Mutating a minibinder against a Cellulomonas alpha/beta hydrolase

The target is an alpha/beta hydrolase from Cellulomonas: MGWGATLLPLSDFAQDWEWLAGCAVDPLPDAPPTPRPAVRAVDVLHLLRAAGLSGWTSPRIDDELDVLLRDDAATSAYAATTLTDVLLHPRSEPDAPLPERIDRDTPVVALGLTRPHPHAALRAAQALVPVWGPTVAMEHSGCRSLVVDGVVADLDAAVARWFHP

The starting binder, our first reference: MSSPSFELVVFLFFIFGGRPYFFEFRVIVDEDGNITIESVTLKNSPPSLSEEELRRLVRRAAEEVIREVRRYLRD

The predicted pose of the binder on its target:
Amino acid sequence: MGWGATLLPLSDFAQDWEWLAGCAVDPLPDAPPTPRPAVRAVDVLHLLRAAGLSGWTSPRIDDELDVLLRDDAATSAYAATTLTDVLLHPRSEPDAPLPERIDRDTPVVALGLTRPHPHAALRAAQALVPVWGPTVAMEHSGCRSLVVDGVVADLDAAVARWFHP
Amino acid sequence: MSSPSFELVVFLFFIFGGRPYFFEFRVIVDEDGNITIESVTLKNSPPSLSEEELRRLVRRAAEEVIREVRRYLRD
């Protein structure tokens, strides 16, 4: 399997704070932030697109949603704006299968990214801060985590601290 | 290799009960395409889950890994 990343709210790590602190490339705030309301799939995709990002959503997403992130004027497959494959994670229970279909109103609690451009991955985290609050970008191979809590002033430097393929 | 059996390391993310779980699976694929899970490691701190809840979580994660490996092998 190739490299990947997961984006999710920092507030989700309240019960894993010490573990996350060991994975984080920067110091964590003193306490976990207050959780924010769930965000609909359609709103997540609009935020990503408004940030100039593109990619493919997971299969079996509503046709209306599927087109929101697509950019058929595709440049290089690994352009700095590509998230590549975006898996929208709904809330789920362990004894229930993941839904094969996500509609516009389905709450999304995390994004799975398959081989995203690392700059695009961090820009996606930045785009979600207004709705998720501080957002964790966790790269899969070493669990190295960067917390994005607003505009990233120096994106190249942030990527360099976070992305070690 | 004339009869390759090979290993894949699969990283799987799950949200269960509002908490993230990060799994690393070691999977063996034999020459017939049979998939065997050799090990599973929970990367974050041990959960405050009952034994039954933990078994359900691991079973669900294993099912997902097998599905992802099959998808990877199709490509």
């Amino acid at each position: 399997m190739g490299w990947g990343a997961t984006l999710l709210p920092l507030s989700d790590f309240a019960q894993d704070w010490e573990w996350l602190a060991g994975c984080a490339v920067d110091p964590l705030p003193d306490a976990p932030p207050t959780p924010r309301p769930a965000v609909r799939a359609v709103d997540v995709l609009h935020l990503l697109r408004a940030a100039g990002l593109s990619g493919w959503t997971s299969p079996r997403i509503d046709d209306e949603l599927d087109v929101l992130l697509r950019d058929d004027a595709a440049t290089s497959a690994y352009a700095a704006t590509t998230l590549t494959d975006v898996l929208l994670h709904p809330r789920s229970e362990p004894d229930a299968p993941l839904p094969e279909r996500i509609d516009r109103d389905t709450p999304v609690v995390a994004l799975g990214l398959t081989r995203p451009h690392p700059h695009a991955a961090l820009r996606a985290a930045q785009a979600l801060v207004p709705v998720w609050g501080p957002t964790v970008a966790m790269e899969h191979s070493g669990c190295r985590s960067l917390v994005v809590d607003g505009v990233v002033a120096d994106l190249d430097a942030a990527v360099a601290r976070w992305f070690h393929p | 290799m004339s009869s390759p059996s090979f290993e894949l390391v699969v990283f799987l993310f799950f949200i269960f009960g509002g908490r993230p779980y990060f799994f690393e699976f070691r999977v063996i694929v034999d020459e017939d395409g049979n998939i065997t899970i050799e090990s599973v490691t929970l990367k974050n701190s041990p959960p405050s889950l009952s034994e039954e809840e933990l078994r359900r979580l691991v079973r669900r994660a294993a099912e997902e890994v097998i599905r992802e490996v099959r998808r990877y092998l199709r490509d």

All structures and binding changes here are computed predictions, not measurements.

1. The verdict on R19K with N44G: predicted binding worsens. In the reference, binder Arg19 forms a salt bridge with target Asp16, while binder Asn44 hydrogen-bonds to that aspartate and rests against target Trp19. The variant has no reliable pose. Removing the asparagine side chain may matter, but the mutations cannot be separated.

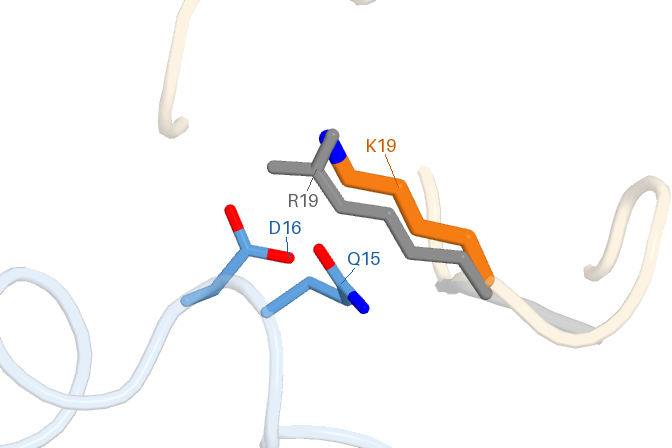
R19K near target Gln15 and Asp16, with the old side chain gray, the new one orange and target residues blue. Only one of the repeated predictions is pictured each time, with dashes for its possible hydrogen bonds; some don't hold up in repeat predictions, and the text doesn't count them.

2. R19S with E64R is flagged as probably tighter than the reference in the prediction. Binder Ser19 gives up the salt bridge, and Arg64 sits near the target's like-charged Arg60, so neither contact explains the gain. Elsewhere, binder Pro47 now meets target Gln15. This variant becomes the reference.

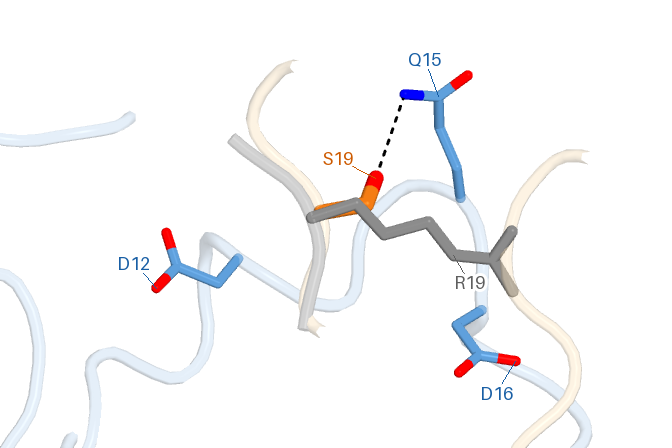
R19S beside target Asp12, Gln15 and Asp16.

3. The predicted outcome of F14L with P20K is a greatly destabilized complex. Binder position 14 loses its faint contact with target Ser92 and Leu98. Binder Lys20 still touches target Leu8 and Phe13, but a flexible, charged chain may suit that greasy patch less than proline's compact ring.

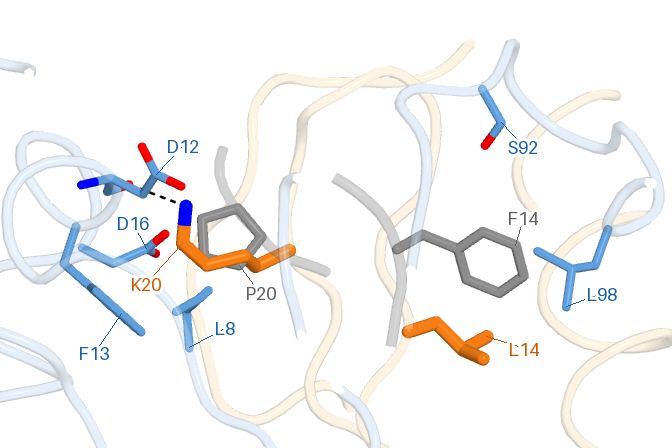
P20K and F14L with target Leu8, Asp12, Phe13, Ser92 and Leu98.

4. If the binder acquires P20W and K43V, the complex is expected to be far less stable. In the reference, binder Lys43 touches target Cys143 and makes a backbone hydrogen bond to target Trp19. No dependable pose emerges, so it is only a guess that tryptophan overfills the proline's site.

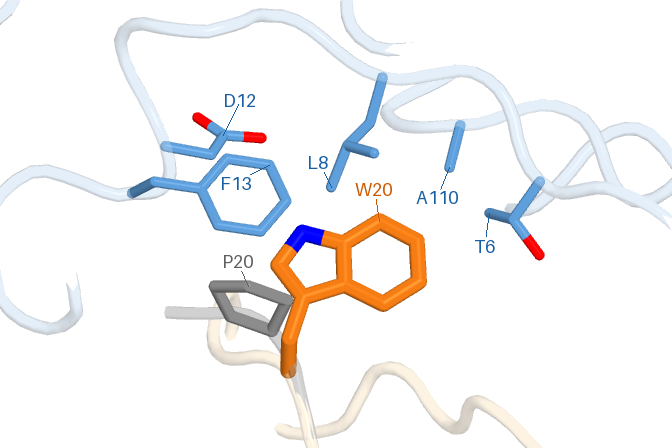
P20W among target Thr6, Leu8, Asp12, Phe13 and Ala110.

5. For F13Y with F22M, the verdict is much worse predicted binding. Binder Tyr13 keeps the phenylalanine's contacts with target Thr6, Leu8, His89 and Ala110, while binder Met22 retains target Met138 and adds Trp19. The contacts show no clear cause, though burying tyrosine's hydroxyl could be costly.

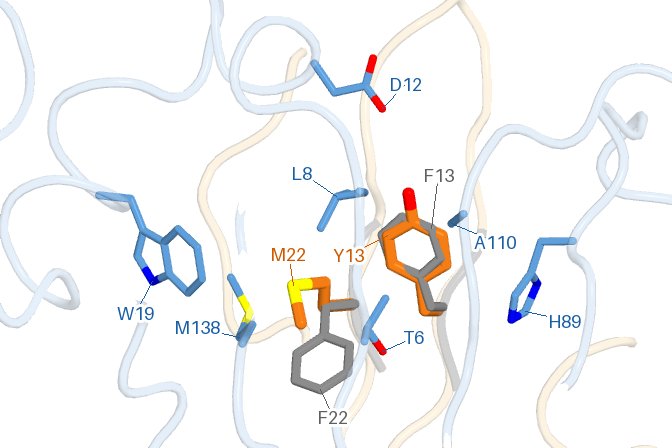
F13Y and F22M with target Thr6, Leu8, Trp19, His89, Ala110 and Met138.

6. I15V with P20L is flagged as probably far looser than the reference in the modelled complex. Binder Val15 still touches target Val109 but loses the backbone hydrogen bond to target Ser92. Binder Leu20 keeps target Leu8 and Phe13 while losing Asp12, suggesting that hydrophobicity alone may not replace proline's shape.

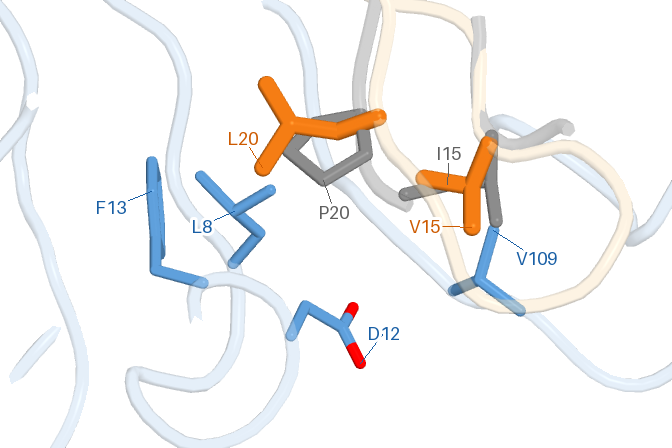
P20L and I15V near target Leu8, Asp12, Phe13 and Val109.

7. The computed outcome of F22N with K43V is strong destabilization. Binder Phe22 lies against target Met138 in the reference, and a small polar asparagine is plausibly a poor partner for methionine. However, the variant cannot be placed with confidence, and K43V could also contribute.

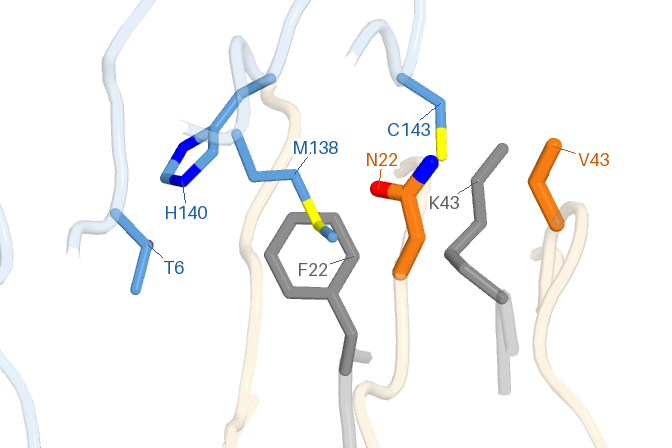
F22N and K43V with target Thr6, Met138, His140 and Cys143.

8. Assuming the binder takes on F11T and R60L, the complex is predicted to be less stable. Binder Thr11 still meets target His140, though without an aromatic face to offer it. On the binder's helix, Arg60 grazes target Pro97, whereas Leu60 makes no lasting contact. Either change could be responsible.

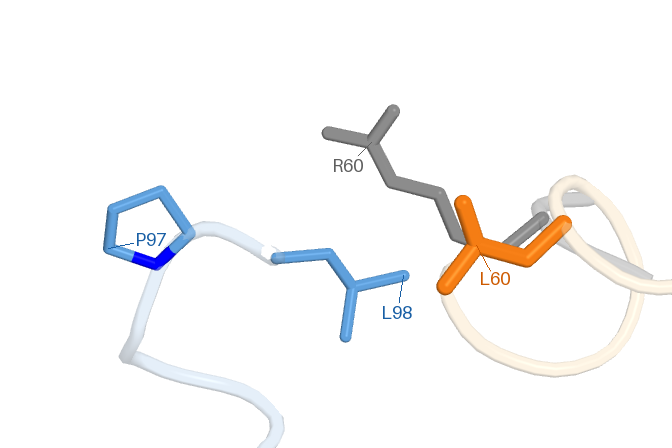
R60L near target Pro97 and Leu98.

9. The verdict on F13Y with S19Y: predicted binding worsens sharply. Binder Ser19 only brushes target Asp12 and Gln15, and there is no trustworthy pose to show where either tyrosine goes. Both variants carrying F13Y fare badly, which casts suspicion on its hydroxyl without isolating it.

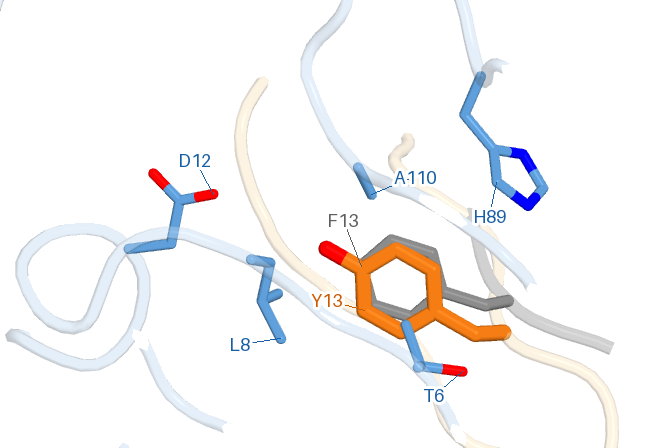
F13Y among target Thr6, Leu8, Asp12, His89 and Ala110.

10. L8M with N44W is flagged in the prediction as probably much looser. Binder position 8 loses a light touch on target Met1. Binder Trp44 trades the hydrogen bond to target Asp16 for packing against target Phe13, Trp19 and Met138. The pose shifts and binder Phe22 loses that methionine, suggesting that the bulky ring displaces useful contacts.

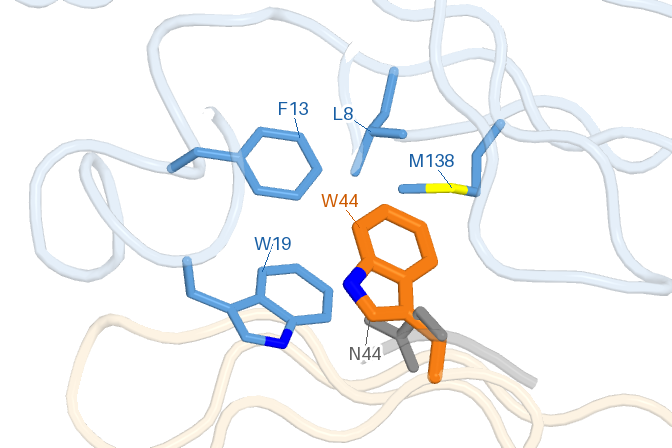
N44W with target Leu8, Phe13, Trp19 and Met138, the old binder overlaid on the new pose.

11. The modelled outcome of F13L with K43I is essentially unchanged stability. Binder Leu13 keeps only target His89 among its partners, while binder Ile43 preserves the backbone bond to target Trp19 and the contact with Cys143. Both sites appear to tolerate these nonpolar replacements. Variant 2 remains the reference.

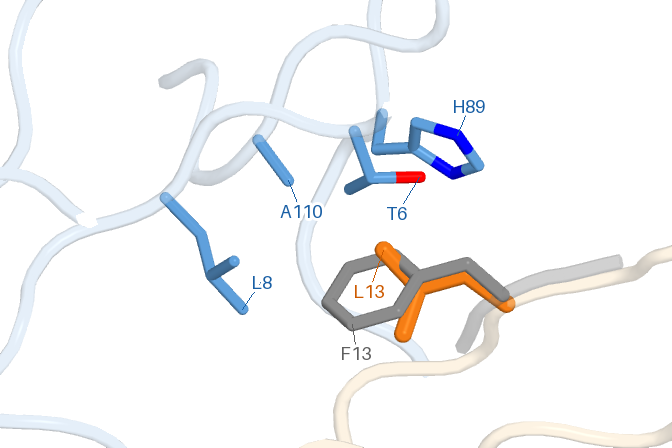
F13L beside target Thr6, Leu8, His89 and Ala110.

12. If the binder gains F16L and R71Q, the complex is expected to be about as stable as before. Binder Leu16 holds on to target Pro94 but not Glu93, and binder Gln71 gives up a salt bridge with target Asp85. Neither lost contact seems essential here, and the reference stays.

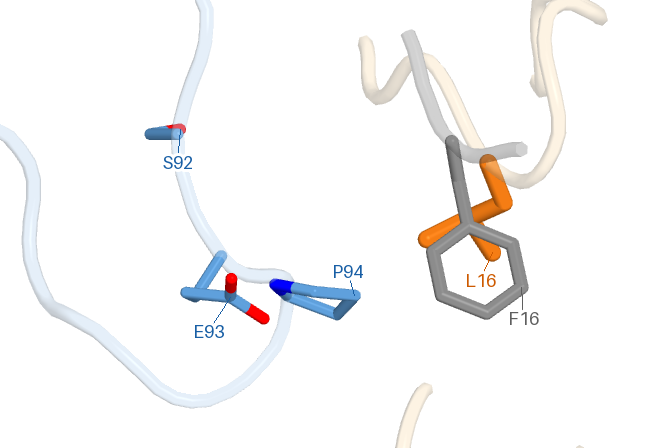
F16L near target Ser92, Glu93 and Pro94.

13. For I15P with R56K, the verdict is improved predicted binding. Proline has no backbone NH to donate, and binder position 15 loses its bond to target Ser92, but now touches target His89 as well as Val109. Binder Lys56 keeps arginine's hydrogen bond to the backbone of target Pro94. Binder Phe13 also changes partners, meeting the target's own Phe13, so repacking may explain the gain. Both mutations enter the reference.

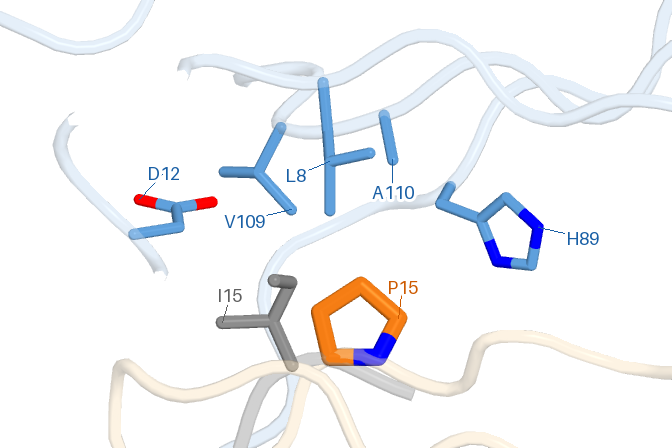
I15P among target Leu8, Asp12, His89, Val109 and Ala110.

14. P15Y with R60K is flagged as probably looser than this new reference in the prediction. The pose shifts, and binder Tyr15 hydrogen-bonds to target Asp12 and regains the backbone bond to Ser92. Binder Arg60, however, bonds to target Ser92 and the backbones of Glu93 and Ala96, whereas Lys60 merely leans on target Pro94. Losing that network may outweigh the new bonds.

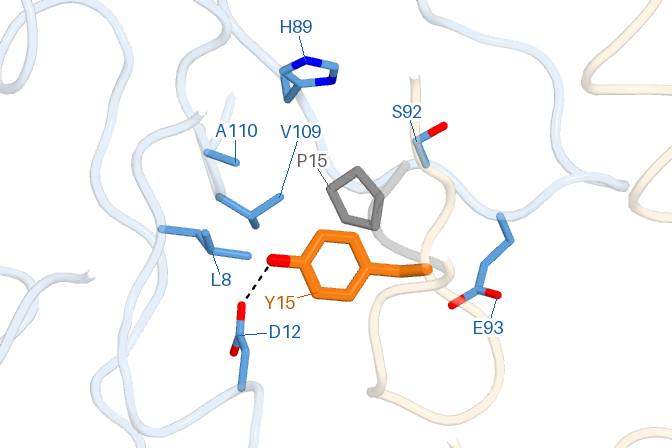
P15Y with target Asp12, His89, Ser92 and Val109.

15. The predicted outcome of R64Q with D75R is a more stable complex. Binder Gln64 rests on target Leu87 just as arginine does. At the binder's C-terminus, Arg75 replaces an unengaged aspartate and forms a salt bridge with target Asp85, a plausible source of the gain. This variant becomes the reference.

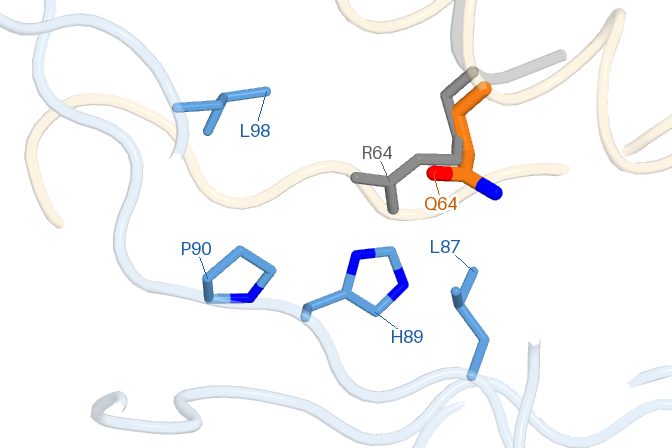
R64Q near target Leu87, His89, Pro90 and Leu98.

16. Assuming the binder acquires P46I and E53R, the complex is predicted to be far less stable. Binder Ile46 presses on target Asp16, which proline only skims, while binder position 53 still just grazes target Pro94. Binder Phe13 returns to its earlier partners. Losing proline's stiffness in the loop may matter, but the contacts do not settle it.

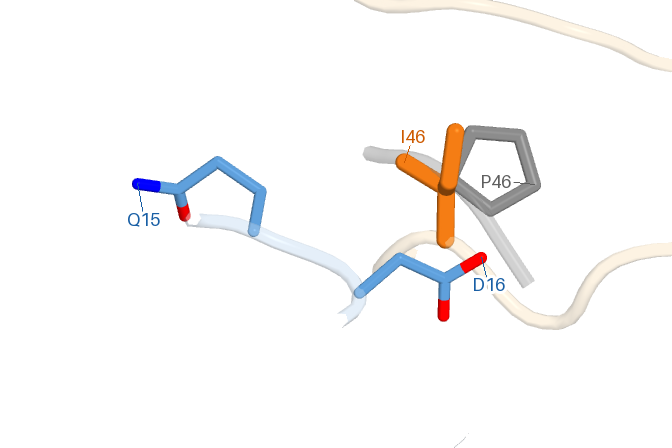
P46I beside target Gln15 and Asp16.

The best design is variant 15, which carries I15P, R19S, R56K, E64Q and D75R and is predicted to bind far better than the start: MSSPSFELVVFLFFPFGGSPYFFEFRVIVDEDGNITIESVTLKNSPPSLSEEELRKLVRRAAEQVIREVRRYLRR

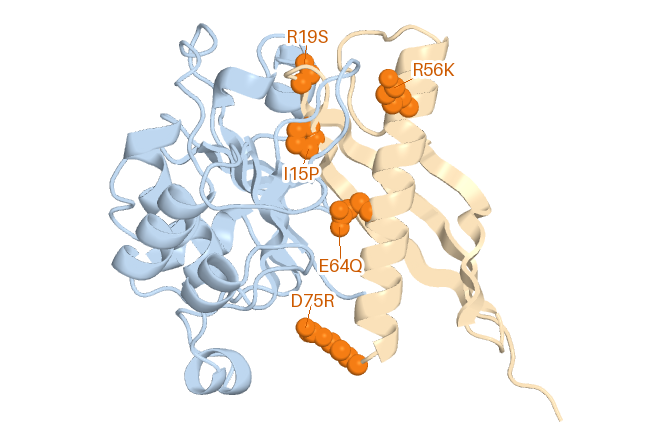
The final complex, with the target pale blue, the binder pale orange and side chains that differ from the start as orange spheres.

Against this target, the predictions favor nonpolar side chains along the binder's strands. Binder Phe11, Phe13 and Phe22 cover the patch around target Trp19, Met138 and His140. Binder Pro15 fits against target His89 and Val109, and binder Pro20 against target Leu8 and Phe13. Leucine appears tolerable at binder positions 13 and 16.

Around that core, they favor well-placed polar groups: binder Asn44 for target Asp16, binder Arg60 for the target loop from Ser92 to Ala96, and a positive charge at binder position 75 for target Asp85. A small serine is enough at binder position 19.

The predictions argue against replacing binder Pro20, Asn44, Pro46 or Arg60, putting tyrosine at position 13, or giving up the aromatic ring at 11 or 22. Because every variant pairs two mutations, each of these single-position preferences remains an inference.